# Mutations in a minibinder against 4a-hydroxytetrahydrobiopterin dehydratase

The target is 4a-hydroxytetrahydrobiopterin dehydratase from Digenea.

Target sequence: MALRSNFPRYLISWRSFPPLVEYSTKVKKLKMLPLSVEERDRFLTPLLQPHSWQTYSEHRSGDAIRRSLTFKNFDDAFEFMKDVAVKAKEMNHHPEWFNVYNKVDVVLTTHDAGGLSKRDIELATFINEAATKHGVKQP

Starting binder: SPASEQVIEERGNSLYAVMRYRLGDARAFRALFDEFFDRARRISQARGLGVRIRIEEILEEEEDGRPFEVFRWRINFEPQ

Co-folded model of the target and the binder:
Amino acid sequence: MALRSNFPRYLISWRSFPPLVEYSTKVKKLKMLPLSVEERDRFLTPLLQPHSWQTYSEHRSGDAIRRSLTFKNFDDAFEFMKDVAVKAKEMNHHPEWFNVYNKVDVVLTTHDAGGLSKRDIELATFINEAATKHGVKQP
Amino acid sequence: SPASEQVIEERGNSLYAVMRYRLGDARAFRALFDEFFDRARRISQARGLGVRIRIEEILEEEEDGRPFEVFRWRINFEPQ
Repeated sequence: MALRSNFPRYLISWRSFPPLVEYSTKVKKLKMLPLSVEERDRFLTPLLQPHSWQTYSEHRSGDAIRRSLTFKNFDDAFEFMKDVAVKAKEMNHHPEWFNVYNKVDVVLTTHDAGGLSKRDIELATFINEAATKHGVKQP
Repeated sequence: SPASEQVIEERGNSLYAVMRYRLGDARAFRALFDEFFDRARRISQARGLGVRIRIEEILEEEEDGRPFEVFRWRINFEPQ
């Protein structure tokens, strides 16, 4: 497991992997509150459209949203993911996502809120914009 | 140590990266992320595999009083 840079070699360990997204409590972050009932009605419900964001109660958090996107080709899908990754880093809030060829599945939830938070609303809104920018196909 | 650097390693059906850059340097992050993602893209396309992205660990470090951020990434390649 030798690194090719001056990075300390002990910083790379893949023998044991934590569950997804436990990191949110260890890096510069503000405590996130779950969406209130009013906030869900005002901000979440408008995102829940046919062929767009859907509730995803089967997620292990019990409170997530999911969107499946199809692009013209593989390159467009990856450029979309690159834009979202930059935004996610700026927000310190990362999606769970899966890509196959021209398709991307995105799941949003906030671990330290125990479900959906305003961070999910902000990122979902950005993802909608990025999807349009990169030519997401209409159903 | 350089202002930004990355080590990318493939093991089994996964691609791992450790990237390190000055805290707050969004341009360095974008360049390192582009390199990692582009490599994962080429593997995915060449092998006809889907990808699942995981962040393994995020740390802050200091070197000579200068803060750095360290990301450890994992991309799993999976059948469709």

Every structure and outcome here reflects a computed view of the interface, not a laboratory measurement.

## Trial 1: Glu69→Tyr

Glu69→Tyr diminishes predicted binding relative to the starting binder, which serves as the reference until a variant beats it. Glu69, on the binder's fourth strand, forms a salt bridge with target Lys89. With tyrosine, the binder has no reliable placement, which suggests that a neutral ring cannot replace the charge pair.

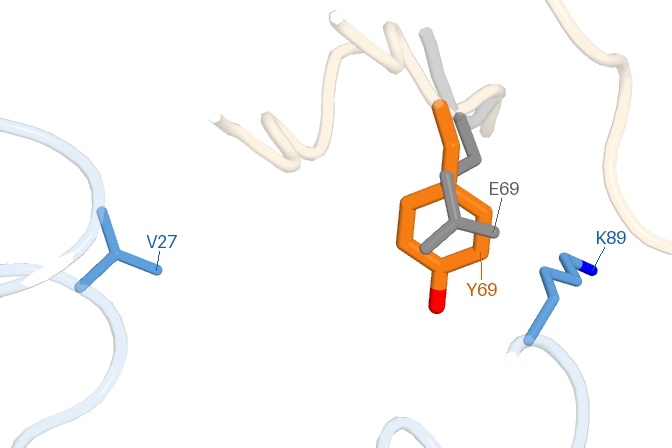
Glu69→Tyr, with the old side chain in gray, the new one in orange, and target Val27 and Lys89 in blue. These views use one predicted model apiece and draw its polar contacts as dashes; the description keeps to bonds found in a majority of the models.

## Trial 2: Arg41→Ala

The Arg41→Ala variant shows essentially no change in computed affinity. Arg41, on the binder's first helix, lies against target Phe74 and Phe78 and pairs with target Asp75. Alanine gives up the salt bridge but still meets both rings as the binder shifts, so the bridge seems dispensable.

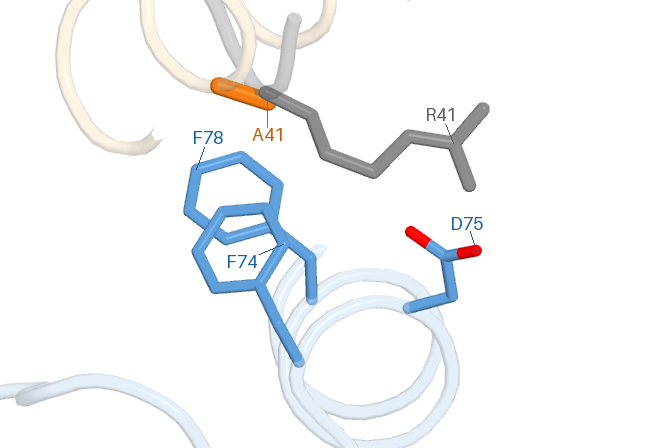
Arg41→Ala beside target Phe74, Asp75 and Phe78.

## Trial 3: Glu60→Trp

Glu60→Trp hardly moves predicted binding. Glu60, on the binder's third strand, only grazes target Val27, whereas tryptophan rests on target Tyr23. The binder repositions and its Tyr21 leaves target Lys89, so one contact may simply be traded for another.

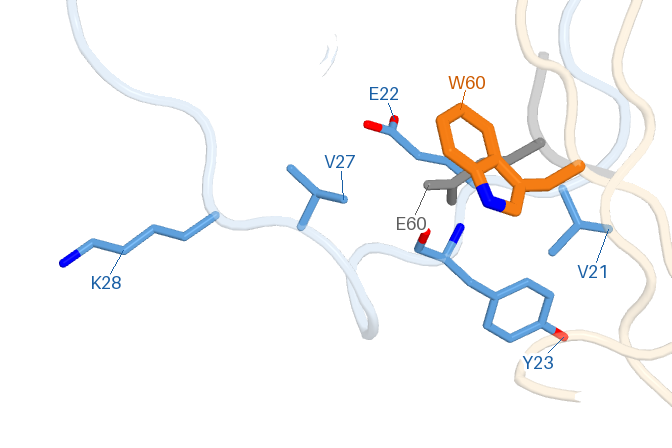
Glu60→Trp with target Tyr23, Val27 and nearby residues.

## Trial 4: Tyr21→Glu

Tyr21→Glu appears inconsequential for modelled binding. On the binder's second strand, packing against target Lys89 becomes a salt bridge to it. Elsewhere, binder Glu9 reaches target Trp14 and binder Ile53 gains a backbone hydrogen bond with target Trp97. Binder Arg41 also nears the like-charged target Lys82, perhaps offsetting those additions.

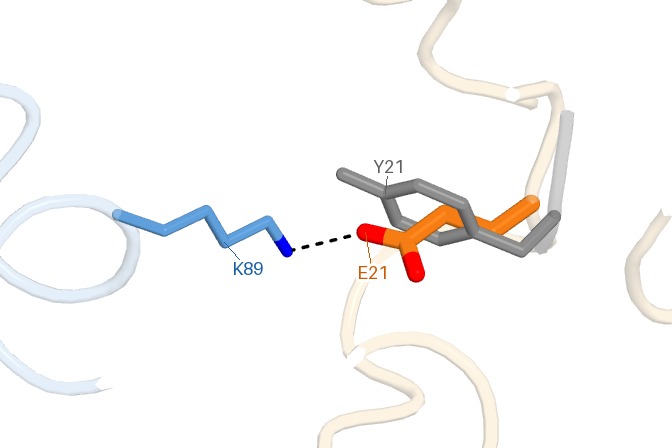
Tyr21→Glu beside target Lys89.

## Trial 5: Ile53→Met

With Ile53→Met, the binder is expected to bind about as tightly. Either hydrophobic side chain reaches from the third strand to target Trp97. The binder shifts and its Arg72 meets target Tyr10, with no evident benefit.

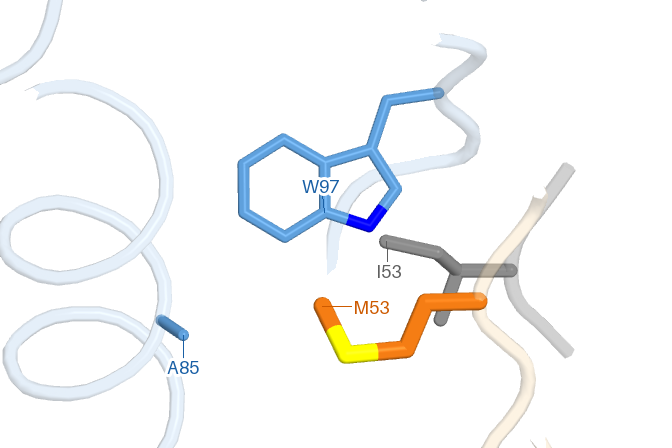
Ile53→Met with target Ala85 and Trp97.

## Trial 6: Phe37→Lys

Next to the reference, the Phe37→Lys variant is predicted to bind far worse. Phe37, on the binder's first helix, nestles against target Phe78, Met81 and Lys82, and the variant yields no dependable pose. The likely cause is a positive charge placed in a largely hydrophobic patch, next to another lysine.

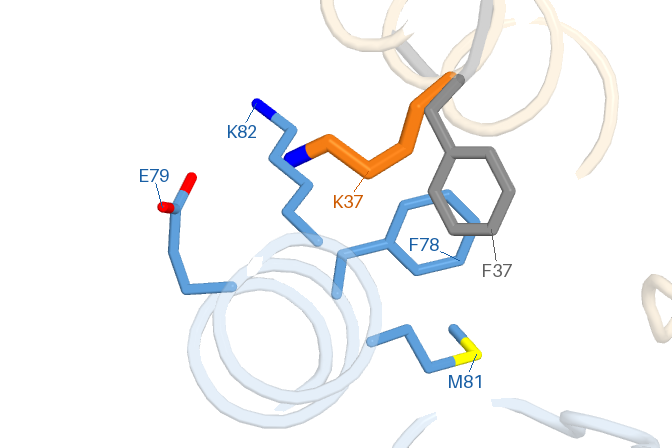
Phe37→Lys laid onto the earlier design's pose, with target Phe78, Glu79, Met81 and Lys82.

## Trial 7: Tyr21→Gln

Tyr21→Gln greatly diminishes predicted binding. Binder Tyr21 lies along target Lys89, and with glutamine the binder cannot be placed with confidence. Glutamine offers neither tyrosine's ring nor glutamate's charge, which may matter. However, trial 3 loses the same contact harmlessly, so this explanation is incomplete.

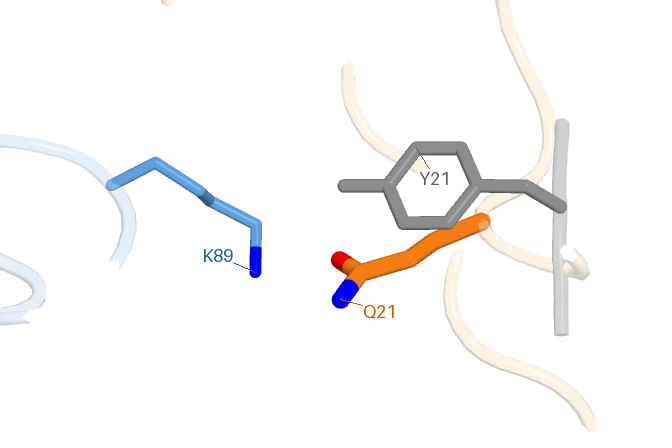
Tyr21→Gln laid onto the earlier design's pose, with target Lys89.

## Trial 8: Phe33→Leu

The Phe33→Leu variant shows a large gain in computed affinity and becomes the reference. Both side chains reach from the first helix to target Lys82 and Ala85, but the binder settles differently with leucine. Its Phe37 now also touches target Ala85, and its Ser44 meets target Phe74.

The smaller, more flexible side chain plausibly lets the helix seat better. The gain comes even though binder Val51 stops packing against target Asn99 and binder Asp38 approaches the like-charged target Glu79.

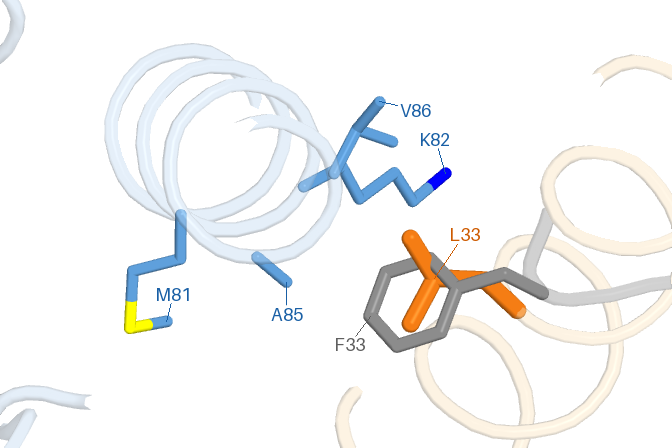
Phe33→Leu with target Met81, Lys82, Ala85 and Val86.

## Trial 9: Ile55→Leu

Ile55→Leu severely impairs predicted binding. This third-strand position contacts target His94 before and after, while the pose changes and binder Ile53 picks up target Met81. The contacts do not explain the loss. Isoleucine branches at its β-carbon, a shape that suits strands, and leucine may support this strand less well.

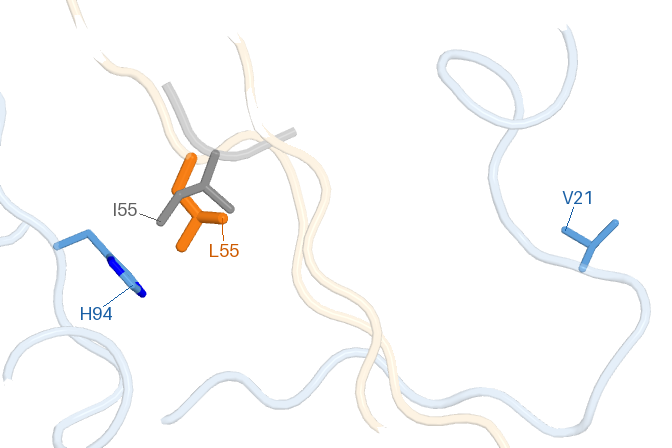
Ile55→Leu with target Val21 and His94.

## Trial 10: Gln80→Glu

Gln80→Glu appears to make little difference to modelled binding. The binder's last residue keeps its contact with target Val100 and adds packing and a hydrogen bond with target Tyr101. Binder Arg72 loses a hydrogen bond to the backbone of target Trp14, possibly cancelling the benefit.

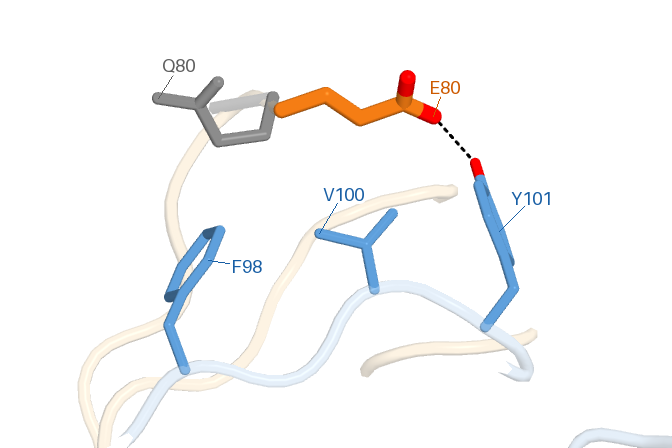
Gln80→Glu with target Phe98, Val100 and Tyr101.

## Trial 11: Ile55→Leu and Glu61→Val

With Ile55→Leu and Glu61→Val, both on the third strand, the binder is expected to bind less tightly. Leucine stays on target His94, while position 61 exchanges packing against target Tyr10 for a glancing touch on target Tyr23. The binder moves, bringing its Asp34 against target Lys82. Given trial 9, the leucine could account for the loss.

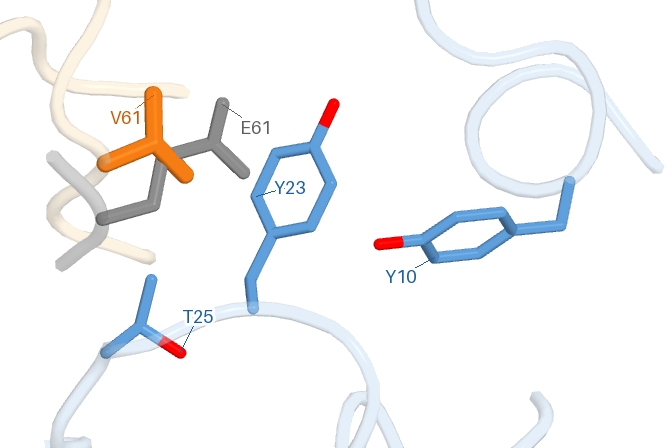
Glu61→Val with target Tyr10, Tyr23 and Thr25.

## Trial 12: Glu69→Ile

Compared with the reference, the Glu69→Ile variant is predicted to bind far worse. The salt bridge to target Lys89 disappears, and isoleucine finds no lasting partner. As the binder shifts, its Ser44 leaves target Phe74 and its Arg72 loses the hydrogen bond to target Trp14. Together with trial 1, this suggests that the negative charge matters here.

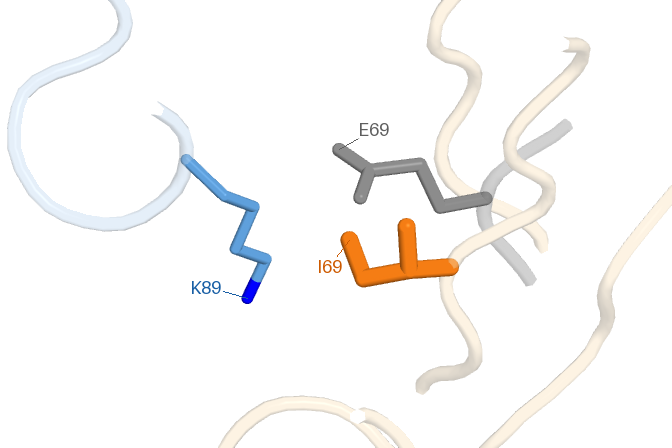
Glu69→Ile beside target Lys89.

## Trial 13: Ala40→Phe and Glu56→Phe

Ala40→Phe with Glu56→Phe sharply diminishes predicted binding. Binder Ala40, on the first helix, only brushes target Phe78, and binder Glu56, on the third strand, only brushes target Pro19. The new ring at 40 lies against target Phe78 and Met81, and the one at 56 against target Trp14 and Phe17.

The pose changes, and binder Ile53 gains a backbone hydrogen bond with target Trp97. However, binder Phe37 leaves target Ala85, and binder Asp38 parts from both target Glu79 and its salt-bridge partner, target Lys82. The added bulk may unseat the helix, though neither mutation is tested alone.

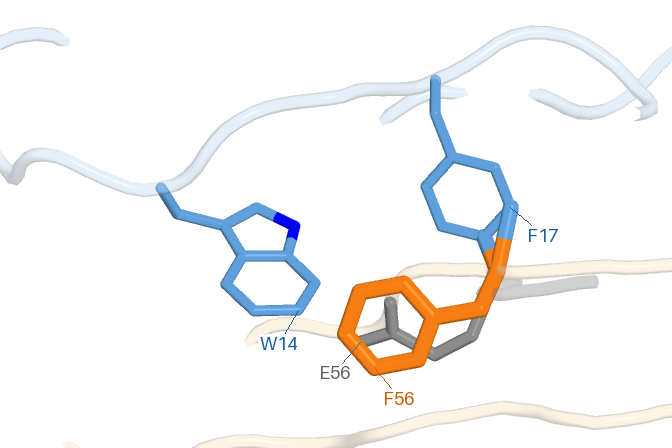
Glu56→Phe with target Trp14 and Phe17, the old binder laid onto the new pose.

## Trial 14: Phe37→Tyr and Arg52→Val

The variant with Phe37→Tyr and Arg52→Val shows a large loss in computed affinity. In the reference, binder Phe37 contacts target Phe78, Met81, Lys82 and Ala85, and binder Arg52, on the third strand, lies across target Phe98. The variant has no trustworthy pose. Burying a hydroxyl could be costly, as could shortening residue 52, and the two effects cannot be separated.

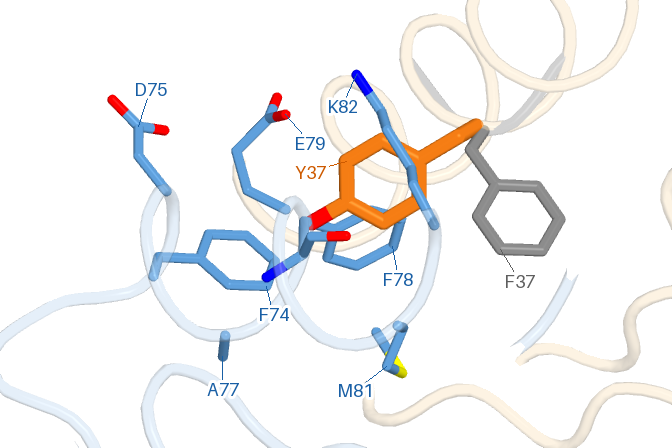
Phe37→Tyr laid onto the earlier design's pose, with target Phe78, Met81, Lys82 and their neighbors.

## Trial 15: Arg41→Leu and Ile58→Val

Arg41→Leu with Ile58→Val strongly impairs predicted binding. Leucine keeps target Phe74 and Phe78 but loses the bridge to target Asp75. On the third strand, position 58 swaps faint contacts with target Asn92 and His94 for equally faint ones with target Tyr23 and Ser24. Binder Val51 regains its packing against target Asn99. Since trial 2 drops the same bridge without penalty, the contacts leave this result unexplained.

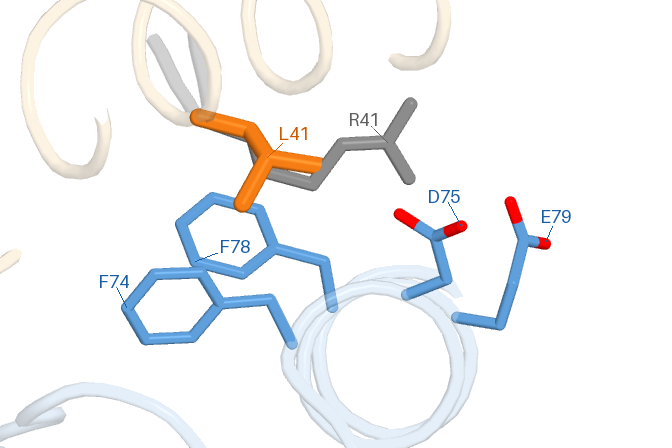
Arg41→Leu with target Phe74, Asp75, Phe78 and Glu79.

## Trial 16: Arg20→Asn and Asp38→Glu

Arg20→Asn with Asp38→Glu appears highly detrimental to modelled binding. Binder Arg20, on the second strand, skims target Tyr10, while binder Asp38, on the first helix, pairs with target Lys82 near target Glu79. Neither replacement holds a consistent contact. Binder Phe37 also leaves target Ala85, and binder Arg72 loses its hydrogen bond to target Trp14. The broken salt bridge is a plausible cause, but either mutation could be responsible.

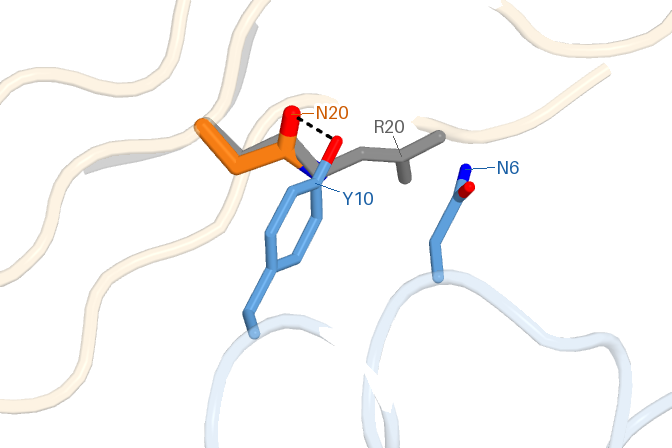
Arg20→Asn with target Asn6 and Tyr10.

## Trial 17: Arg41→Ala and Ile53→Pro

With Arg41→Ala and Ile53→Pro, the binder is expected to bind much more tightly, and both join Phe33→Leu in the reference. Alanine retains target Phe74 and Phe78 without the bridge to target Asp75, and proline takes over isoleucine's contact with target Trp97. Binder Phe37 loses target Ala85, so the contacts offer no clear reason for the gain.

Arg41→Ala alone is neutral in trial 2, hinting that proline helps, perhaps by restraining the backbone. That trial still has Phe33 in the binder, however, so the credit stays with the pair.

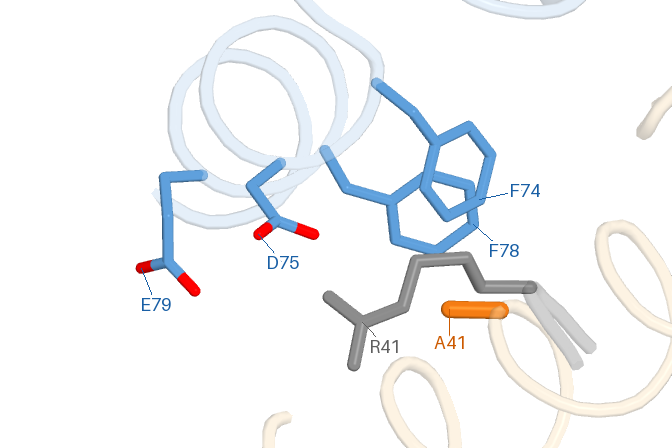
Arg41→Ala with target Phe74, Asp75, Phe78 and Glu79.

## Trial 18: Phe71→Leu

Next to the reference, the Phe71→Leu variant is predicted to bind about equally well. On the binder's fourth strand, phenylalanine spans target Lys89 and His94, while leucine reaches only the lysine. Binder Tyr21 also leaves that lysine, but binder Val18 and Leu59 meet target Leu11 and Leu20 respectively, which may compensate.

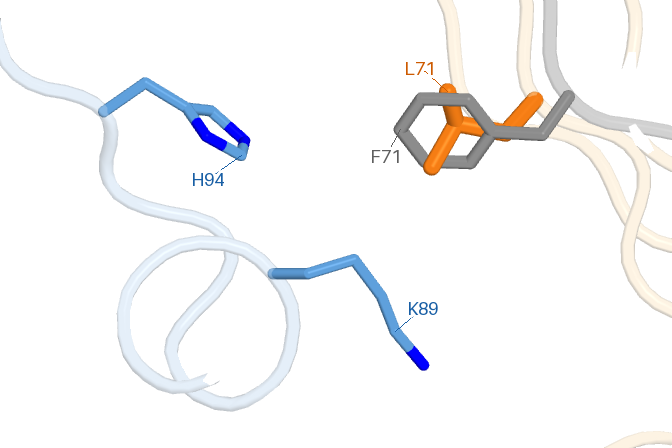
Phe71→Leu with target Lys89 and His94.

## Trial 19: Leu33→Arg and Ile55→Val

Leu33→Arg with Ile55→Val roughly preserves predicted binding, so the reference stands. Arginine leaves target Ala85 but still lies along target Lys82 and hydrogen-bonds to its backbone. Binder Trp73 now reaches target Ala85, while binder Arg30 loses a salt bridge with target Asp83. Valine keeps the contact with target His94 and, like isoleucine, is β-branched, which may be why it is tolerated.

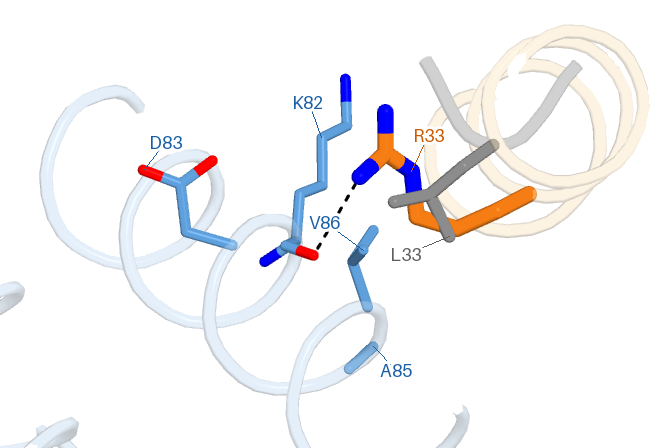
Leu33→Arg with target Lys82, Asp83, Ala85 and Val86.

## Final design: Phe33→Leu, Arg41→Ala and Ile53→Pro

The best design overall comes from trial 17. It has a confidently modelled interface and is predicted to bind far better than the starting binder.

Final sequence: SPASEQVIEERGNSLYAVMRYRLGDARAFRALLDEFFDRAARISQARGLGVRPRIEEILEEEEDGRPFEVFRWRINFEPQ

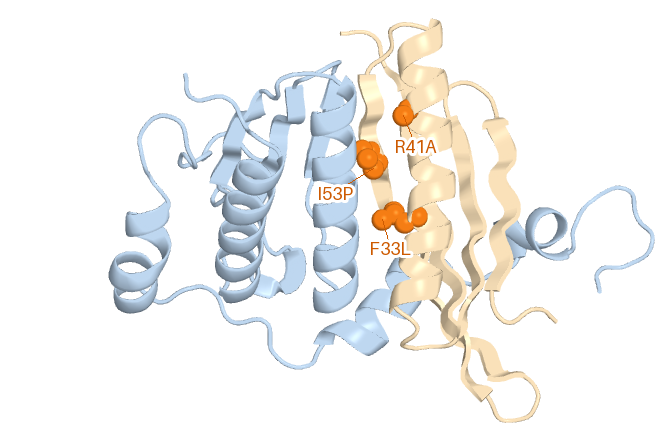
The final complex, with the target in pale blue, the binder in pale orange, and the side chains from Phe33→Leu, Arg41→Ala and Ile53→Pro as orange spheres.

## What the predictions favor

The predictions favor a binder helix fitted against the target surface from Phe74 to Lys89. Binder position 37 suits phenylalanine, and position 33 prefers leucine to an aromatic ring, with arginine tolerated alongside Val55. Alanine is enough at position 41 and does best in the design that also has Leu33 and Pro53.

On the binder's strands, the favored arrangement puts Pro53 against target Trp97, a β-branched residue at 55 against target His94, and Glu69 opposite target Lys89. Near that lysine, binder position 21 accepts tyrosine or glutamate, and position 71 phenylalanine or leucine. Binder Asp38 is probably worth keeping for target Lys82, though it is never changed alone.

In the binder, the predictions argue against lysine at 37, glutamine at 21, leucine at 55, tyrosine or isoleucine at 69, and paired aromatic rings at 40 and 56. Extra contacts at positions 60 and 80 bring no predicted gain, so fit at the existing interface appears to matter more than extending it.